# Changing an Antibody Fv Against DNA Polymerase V

Target, DNA polymerase V from Pseudomonadota: MTVKIIGKLTNEGETVLLSLYSDKVKAGFPSPATDYVQNRIDLNTLLIRHPASMYLVEVEGDSMVDIGIYPNDILIVDRSLTACHKDIVIALVDDGFTAKQLILGESIILRAHNENYADIVVKGSLELFGVVASSIRRFKR

Starting Fv (heavy chain H: and light chain L:, each numbered sequentially): VH: QVQLVQSGAEVKKPGSSVKVSCKASGGSFKYVVFHWVRQAPGQGLEWIGRISNYKGKTNYNQKFKGRATITADKSTSTAYMELSSLRSEDTAVYYCARSDLLGPGPMDYWGQGTLVTVSS VL: QIQLTQSPSSLSASVGDRVTITCSASSSSLFVYWYQQKPGKAPKAWIYYGSILDSGVPSRFSGSGSGTDYTLTISSLQPEDFATYYCQQSKNFLATFGGGTKVEIK

Folding the sequences together gives this model.
Amino acid sequence: MTVKIIGKLTNEGETVLLSLYSDKVKAGFPSPATDYVQNRIDLNTLLIRHPASMYLVEVEGDSMVDIGIYPNDILIVDRSLTACHKDIVIALVDDGFTAKQLILGESIILRAHNENYADIVVKGSLELFGVVASSIRRFKR
Amino acid sequence: QVQLVQSGAEVKKPGSSVKVSCKASGGSFKYVVFHWVRQAPGQGLEWIGRISNYKGKTNYNQKFKGRATITADKSTSTAYMELSSLRSEDTAVYYCARSDLLGPGPMDYWGQGTLVTVSS
Amino acid sequence: QIQLTQSPSSLSASVGDRVTITCSASSSSLFVYWYQQKPGKAPKAWIYYGSILDSGVPSRFSGSGSGTDYTLTISSLQPEDFATYYCQQSKNFLATFGGGTKVEIK
Repeated sequence: MTVKIIGKLTNEGETVLLSLYSDKVKAGFPSPATDYVQNRIDLNTLLIRHPASMYLVEVEGDSMVDIGIYPNDILIVDRSLTACHKDIVIALVDDGFTAKQLILGESIILRAHNENYADIVVKGSLELFGVVASSIRRFKR
Repeated sequence: QVQLVQSGAEVKKPGSSVKVSCKASGGSFKYVVFHWVRQAPGQGLEWIGRISNYKGKTNYNQKFKGRATITADKSTSTAYMELSSLRSEDTAVYYCARSDLLGPGPMDYWGQGTLVTVSS
Repeated sequence: QIQLTQSPSSLSASVGDRVTITCSASSSSLFVYWYQQKPGKAPKAWIYYGSILDSGVPSRFSGSGSGTDYTLTISSLQPEDFATYYCQQSKNFLATFGGGTKVEIK
């Protein structure tokens, strides 16, 4: 299971403000947009806290589907962060990068979220590319 | 604040060994990698090797394999580097440095350096 | 084990000059760093992953490159920038330093 690094984020970009609804959308009862628009949010500001250190990574496998990361999802990865327990990380294994959950305990474990994949126990050395900060899924291309 | 404090300067005869210590303080060192780097007078930096404080795994520059031994004591947060069969060209300042196993991986904190002089 | 060639080995420049230092490796890695060292002092981490400035590093410094070739650039040299700069690359848990570039006042 692998991921593909597809780009580095830029510090410079045009601000694009999108409306944020004040209440969550409920199934079956859409609210009028004008009644609920209270904030306008730039997605770069919302998602990209450290643009100098953030990269876009495309998911190519299914080892993380049980936490909602699917093939063709786009991950926003921050290389400036120190990874914490339960973070989703991009780690270098064999010939490629893989996404796993970091489990910090008596041993360091790289955990898939798919029952078809075993835990990887780190035996002393680890190469992290970065920490997954966000994921983006597009349903319509 | 993370600090790395090294043992004092040493004067050694050719053929002997030296053991330099590096005590870490001011933070958690569970997921720390200790590096040893030397610098001969007027020369550049030369990486000797590393030890992961996590499980004690070592990696060495091939140039020093067989002569350098890097160890760590987790209970005191102290790393050690021993260099045997010393020669005059081993005269250098020896630095310890740390990197974060779980984060950005540069050697972000350095000790003050230990001068080892090898002369007859 | 990666071999690094750093160029030039030294340079003389005036305050306000643009300075470029190169680092070329025998094989590629995504774990590339730059360090600044002043005489009698330990090195300081300066640029991470080829392009990310350490906290407190002035914005006149930049790093770029990919694969085997990396550069450090100082857009307008300041008096405090006179130092020796080292690139360092890691691969398979082995680290290698470049030979260093001494930046001197003209």

All structures and changes in binding were predicted by computer, and none was measured experimentally.

## Step 1. H:Lys57

Changing H:Lys57 to Tyr was expected to enhance affinity. This CDR-H2 lysine had rested against target Gly124, whereas the tyrosine also reached target Ser125, perhaps because a flat ring covered the loop more fully. H:Lys30 lost its hydrogen bond to the target Gly105 backbone, but the variant became the parent sequence.

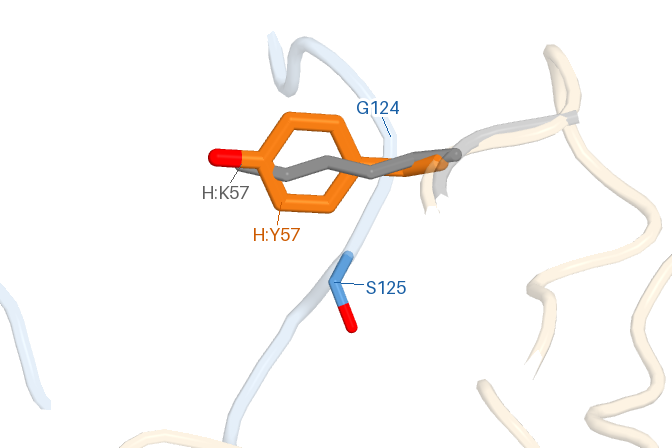
H:Lys57 (gray) to Tyr (orange), beside target Gly124 and Ser125 (blue). The close-ups each come from a single predicted structure, whose polar contacts are dashed; the text goes by what most predictions agree on, which may be fewer bonds.

## Step 2. H:Leu101, H:Pro104 and L:Phe31

Together, H:Leu101 to Val, H:Pro104 to Glu and L:Phe31 to Thr were expected to reduce affinity greatly. In CDR-H3, the leucine had touched target Ser125 and Leu126, and the proline target Arg79. The CDR-L1 phenylalanine had covered target Glu127 and Leu128. Loss of nonpolar surface was a plausible cause, although the variant could not be placed reliably. The parent sequence stayed.

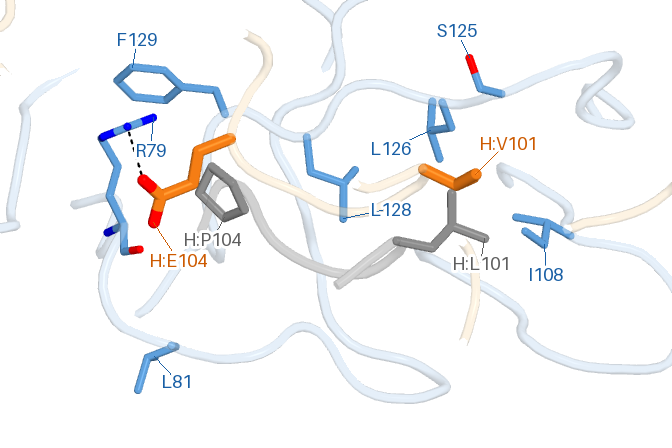
H:Pro104 to Glu and H:Leu101 to Val, with target Arg79, Ser125 and Leu126.

## Step 3. H:Tyr54, H:Lys55 and L:Asn92

Reduced affinity was expected from H:Tyr54 to Leu, H:Lys55 to Asp and L:Asn92 to Ser, so they were dropped. The CDR-H2 tyrosine had contacted target Ser107, Ile108, Val122 and Gly124, hydrogen bonding to the Ile108 and Val122 backbones. Leucine, lacking a ring and hydroxyl, kept only the Ile108 packing.

H:Asp55 bonded to the target Gly124 backbone instead of Ser107, while L:Ser92 lost a backbone bond to target Glu127 and merely grazed target Asp94. The Fv also shifted, losing hydrogen bonds to target Thr82 and Arg79.

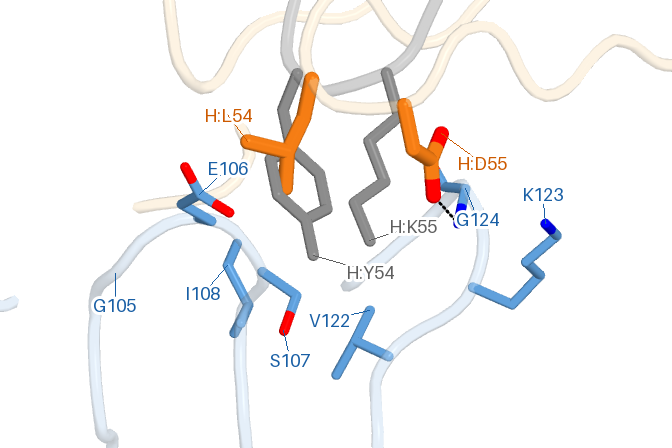
H:Tyr54 to Leu and H:Lys55 to Asp, with target Ser107, Ile108, Val122 and Gly124.

## Step 4. L:Leu30, L:Ser51 and L:Phe93

The changes L:Leu30 to Tyr, L:Ser51 to Asp and L:Phe93 to Tyr were expected to reduce affinity and were not kept. L:Tyr30 still met target Phe97 and added target Leu92, but lost its backbone hydrogen bond to target Arg79. L:Asp51 turned a hydrogen bond with target Lys8 into a salt bridge, and L:Tyr93 remained against target Ser125, Leu126 and Glu127. The gains may not have repaid the lost bond and the cost of burying polar groups.

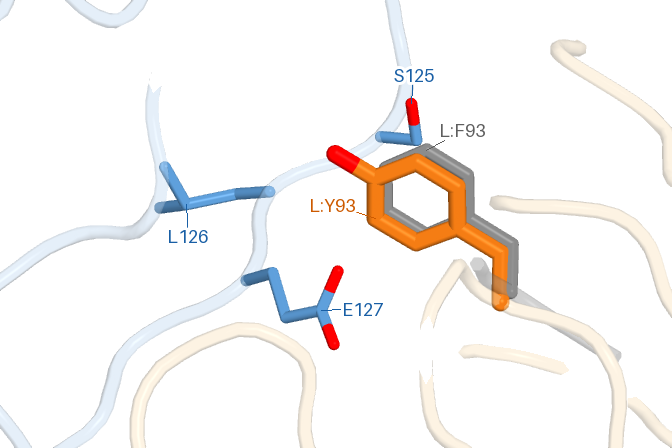
L:Phe93 to Tyr, beside target Ser125, Leu126 and Glu127.

## Step 5. H:Tyr54 and H:Pro104

Pairing H:Tyr54 to Val with H:Pro104 to Gln was expected to reduce affinity sharply. No dependable complex emerged, and the parent sequence stood. Valine's short side chain could not supply the tyrosine's hydrogen bonds, and glutamine may have loosened CDR-H3 where the rigid proline had met target Arg79.

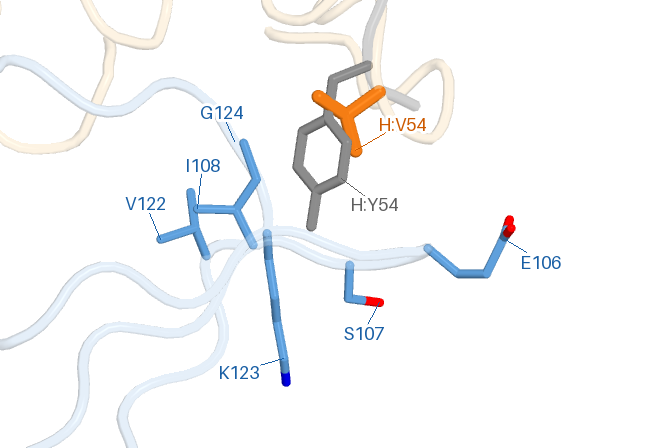
H:Tyr54 to Val, with target Ser107, Ile108 and Val122.

## Step 6. H:Leu102 and L:Tyr49

With H:Leu102 to Tyr and L:Tyr49 to Glu, expected affinity fell steeply, and both were discarded. The leucine had lain against target Leu104 and shared a main-chain hydrogen bond with target Ala83. The CDR-L2 tyrosine had leaned on target Arg79 and bonded to its backbone. The new arrangement was uncertain, but crowding by one ring or loss of the other could have been responsible.

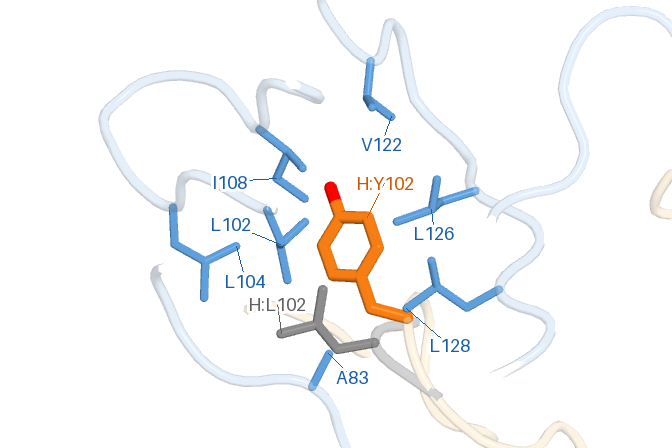
H:Leu102 to Tyr, overlaid on the earlier pose, with target Ala83 and Leu104.

## Step 7. H:Asp100, H:Pro104 and L:Phe93

Combining H:Asp100 to Tyr, H:Pro104 to Phe and L:Phe93 to His was expected to reduce affinity markedly. The aspartate had hydrogen bonded to target Thr82, and the other two had touched target Arg79 and the Ser125 to Glu127 loop, respectively. Two added rings may have overfilled CDR-H3, though no trustworthy structure showed this. The parent sequence was retained.

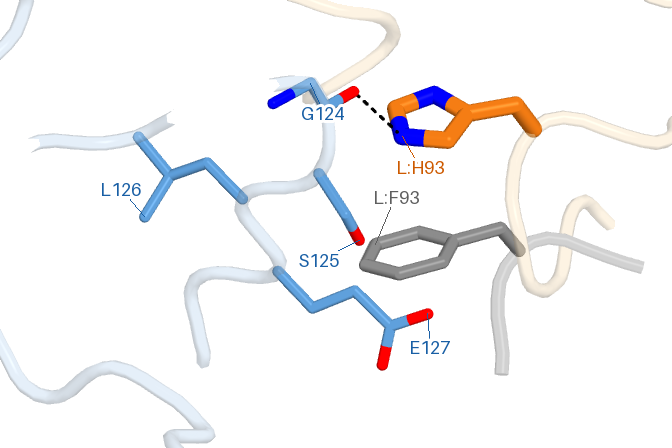
L:Phe93 to His, with target Ser125, Leu126 and Glu127.

## Step 8. H:Pro104, L:Leu30 and L:Ile52

A variant carrying H:Pro104 to Asp, L:Leu30 to Glu and L:Ile52 to Thr was expected to have far lower affinity and was set aside. Polar groups replaced nonpolar ones that had met, in order, target Arg79, Phe97, and Ala52 with Ser53. Its position on the target was unresolved, and no single change could be blamed.

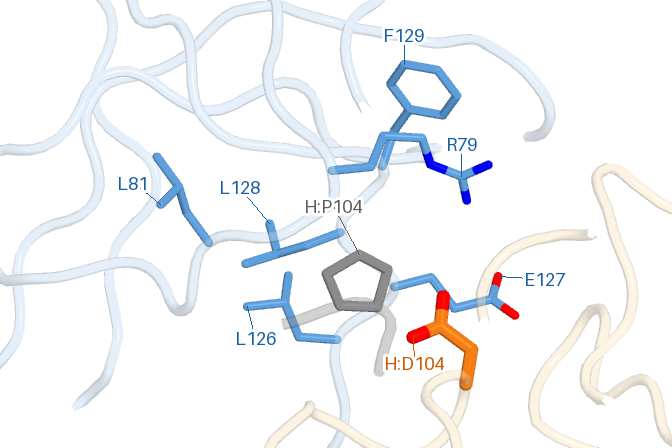
H:Pro104 to Asp, overlaid on the earlier pose, with target Arg79 and Leu81.

## Step 9. H:Tyr57, H:Leu101 and L:Phe93

Changing H:Tyr57 to Thr, H:Leu101 to Ile and L:Phe93 to Gly was expected to reduce affinity severely. All three had lined the target loop from Gly124 to Glu127. Removing two rings at once may have left it too little support, but the new contacts could not be established. The parent sequence remained.

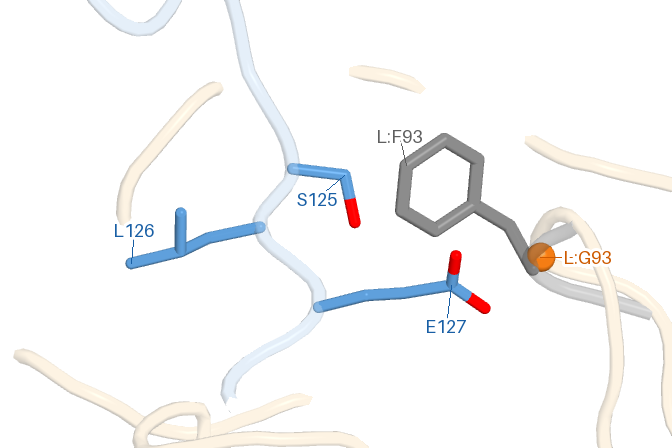
L:Phe93 to Gly, overlaid on the earlier pose, with target Ser125, Leu126 and Glu127.

## Step 10. L:Leu30 and L:Phe93

For L:Leu30 to Glu with L:Phe93 to Lys, a large reduction in affinity was expected, and neither was kept. Charges replaced the hydrophobic groups beside target Phe97 and target Ser125 to Glu127. Stripping water from those charges may have been costly, although no reliable binding geometry was found.

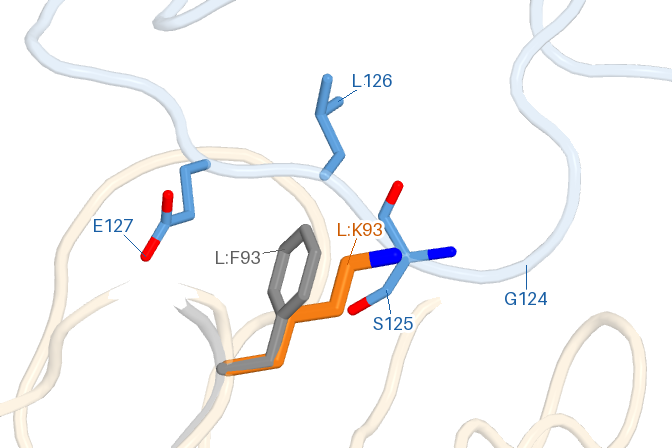
L:Phe93 to Lys, overlaid on the earlier pose, with target Ser125, Leu126 and Glu127.

## Step 11. H:Tyr31, L:Ser51 and L:Asn92

Jointly, H:Tyr31 to His, L:Ser51 to Gly and L:Asn92 to Ser were expected to reduce affinity greatly and were dropped. The CDR-H1 tyrosine had covered target Leu104 and Ile108, while the serine had bonded to target Lys8 and the asparagine's backbone to target Glu127. The smaller, more polar histidine perhaps suited that hydrophobic pair poorly, but the modelled complex was too uncertain to tell.

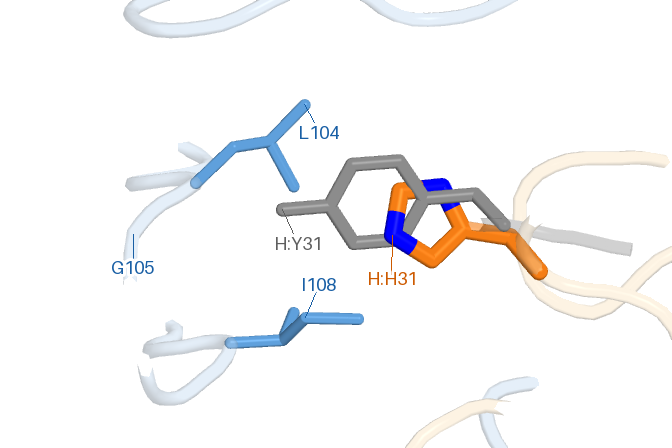
H:Tyr31 to His, with target Leu104, Gly105 and Ile108.

## Step 12. H:Lys55

On its own, H:Lys55 to Tyr was expected to reduce affinity sharply, leaving the parent sequence in place. The lysine had hydrogen bonded to target Ser107, and the variant had no clear docking position. This site probably suited a slender, flexible donor better than a bulky ring.

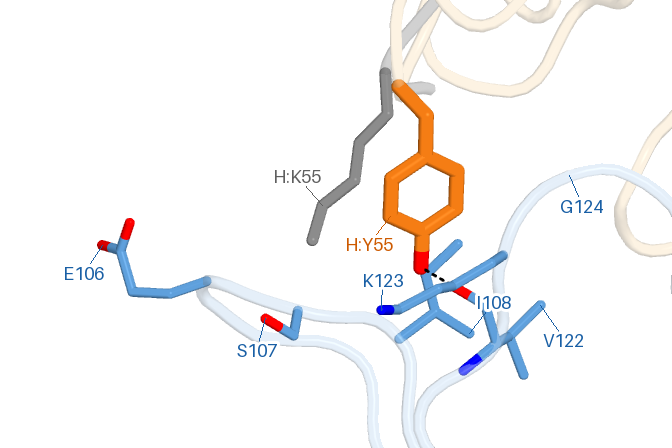
H:Lys55 to Tyr, with target Glu106, Ser107 and Ile108.

## Step 13. H:Asp100 and L:Phe93

Pairing H:Asp100 to Asn with L:Phe93 to Gly was expected to enhance affinity, giving a new parent sequence. Asparagine kept the hydrogen bond to target Thr82 without a charge, while glycine only brushed target Ser125 and Glu127, where the ring had packed. H:Tyr57 gained target Lys123, H:Tyr54 lost target Gly124, and L:Ile52 lost target Ala52.

These contacts did not clearly explain the gain, though a neutral amide may have been easier to bury. The same glycine had appeared in step 9, so its accompanying changes mattered.

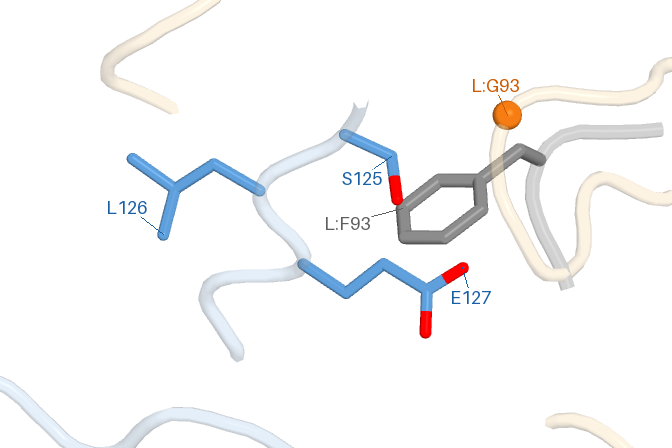
L:Phe93 to Gly, with target Ser125, Leu126 and Glu127.

## Step 14. L:Leu30, L:Lys91 and L:Asn92

The changes L:Leu30 to Glu, L:Lys91 to Ser and L:Asn92 to Arg were expected to enhance affinity and entered the parent sequence. In CDR-L3, L:Arg92 kept the backbone bond to target Glu127 and added a salt bridge to target Asp95. L:Ser91, like the lysine, scarcely reached target Glu127.

L:Glu30 stayed against target Phe97, left target Phe129 and regained the backbone bond to target Arg79. L:Phe31 also gained target Phe97. The salt bridge plausibly helped but was never isolated, and the glutamate had accompanied large predicted losses in steps 8 and 10.

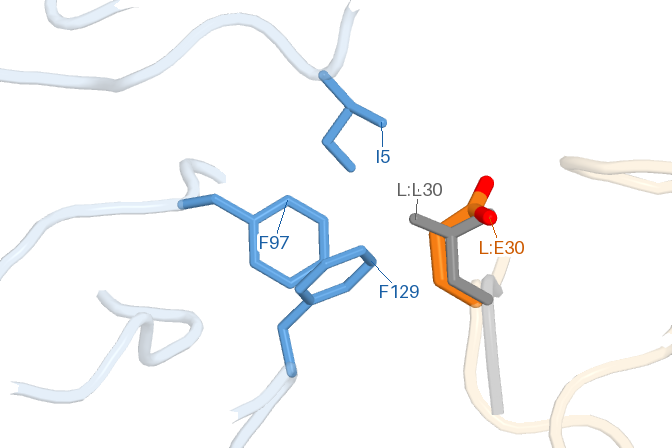
L:Leu30 to Glu, with target Ile5, Phe97 and Phe129.

## Step 15. L:Tyr49 and L:Arg92

Changing L:Tyr49 to Trp and L:Arg92 to Asn was expected to reduce affinity greatly, and neither was adopted. The tyrosine had packed against target Arg79, whereas the larger tryptophan only skimmed it and target Tyr55. L:Asn92 lost both the salt bridge and the backbone bond, just grazing target Ser125. Either change could have contributed.

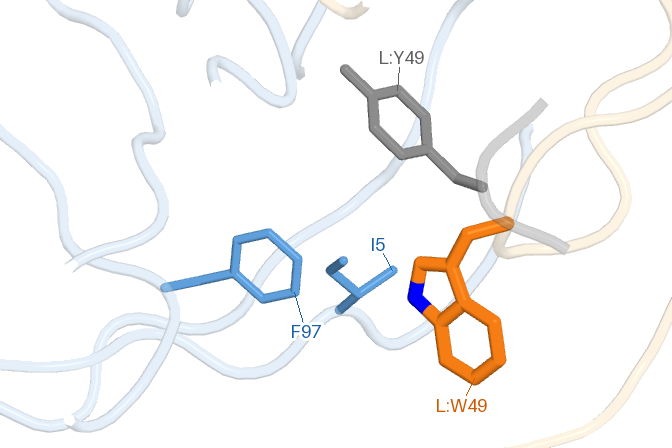
L:Tyr49 to Trp, with the earlier Fv overlaid on the new pose, and target Ile5 and Phe97.

## What the predictions favored

The best design came from step 14 and was expected to have far higher affinity than the starting Fv, although its modelled interface was only moderately certain. It carried H:Tyr57, H:Asn100, L:Glu30, L:Ser91, L:Arg92 and L:Gly93.

Final sequence: VH: QVQLVQSGAEVKKPGSSVKVSCKASGGSFKYVVFHWVRQAPGQGLEWIGRISNYKGYTNYNQKFKGRATITADKSTSTAYMELSSLRSEDTAVYYCARSNLLGPGPMDYWGQGTLVTVSS VL: QIQLTQSPSSLSASVGDRVTITCSASSSSEFVYWYQQKPGKAPKAWIYYGSILDSGVPSRFSGSGSGTDYTLTISSLQPEDFATYYCQQSSRGLATFGGGTKVEIK

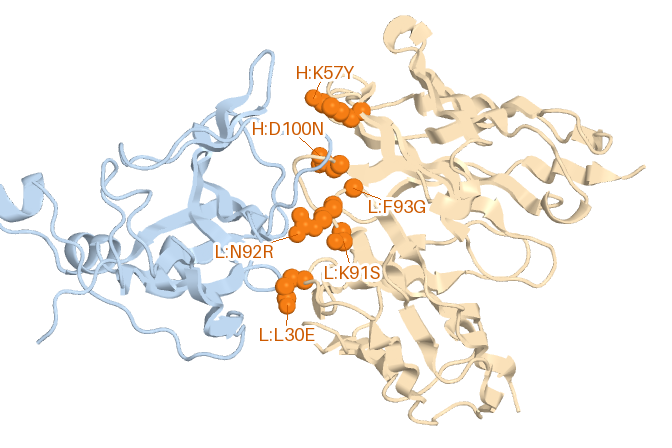
The final complex, with the target pale blue, the Fv pale orange and the changed side chains as orange spheres.

In the heavy chain, the predictions favored an aromatic H:Tyr57 against target Gly124 and a flexible donor, H:Lys55, at target Ser107. Only these positions were changed singly. The best design also used H:Tyr54 for packing and hydrogen bonds to the target backbone, H:Tyr31 and H:Leu102 as hydrophobic cover for target Leu104, and a small, polar H:Asn100 at target Thr82.

In the light chain, they favored rings at L:Phe31 and L:Tyr49, against target Phe97 and Arg79 respectively, and a long, positive L:Arg92 reaching target Asp95. L:Glu30 and L:Gly93 were favored only in certain combinations.

The predictions argued against tyrosine in place of H:Lys55 and, less directly, against shrinking H:Tyr54 or replacing H:Pro104 or L:Tyr49. Every variant with such a change was expected to lose affinity.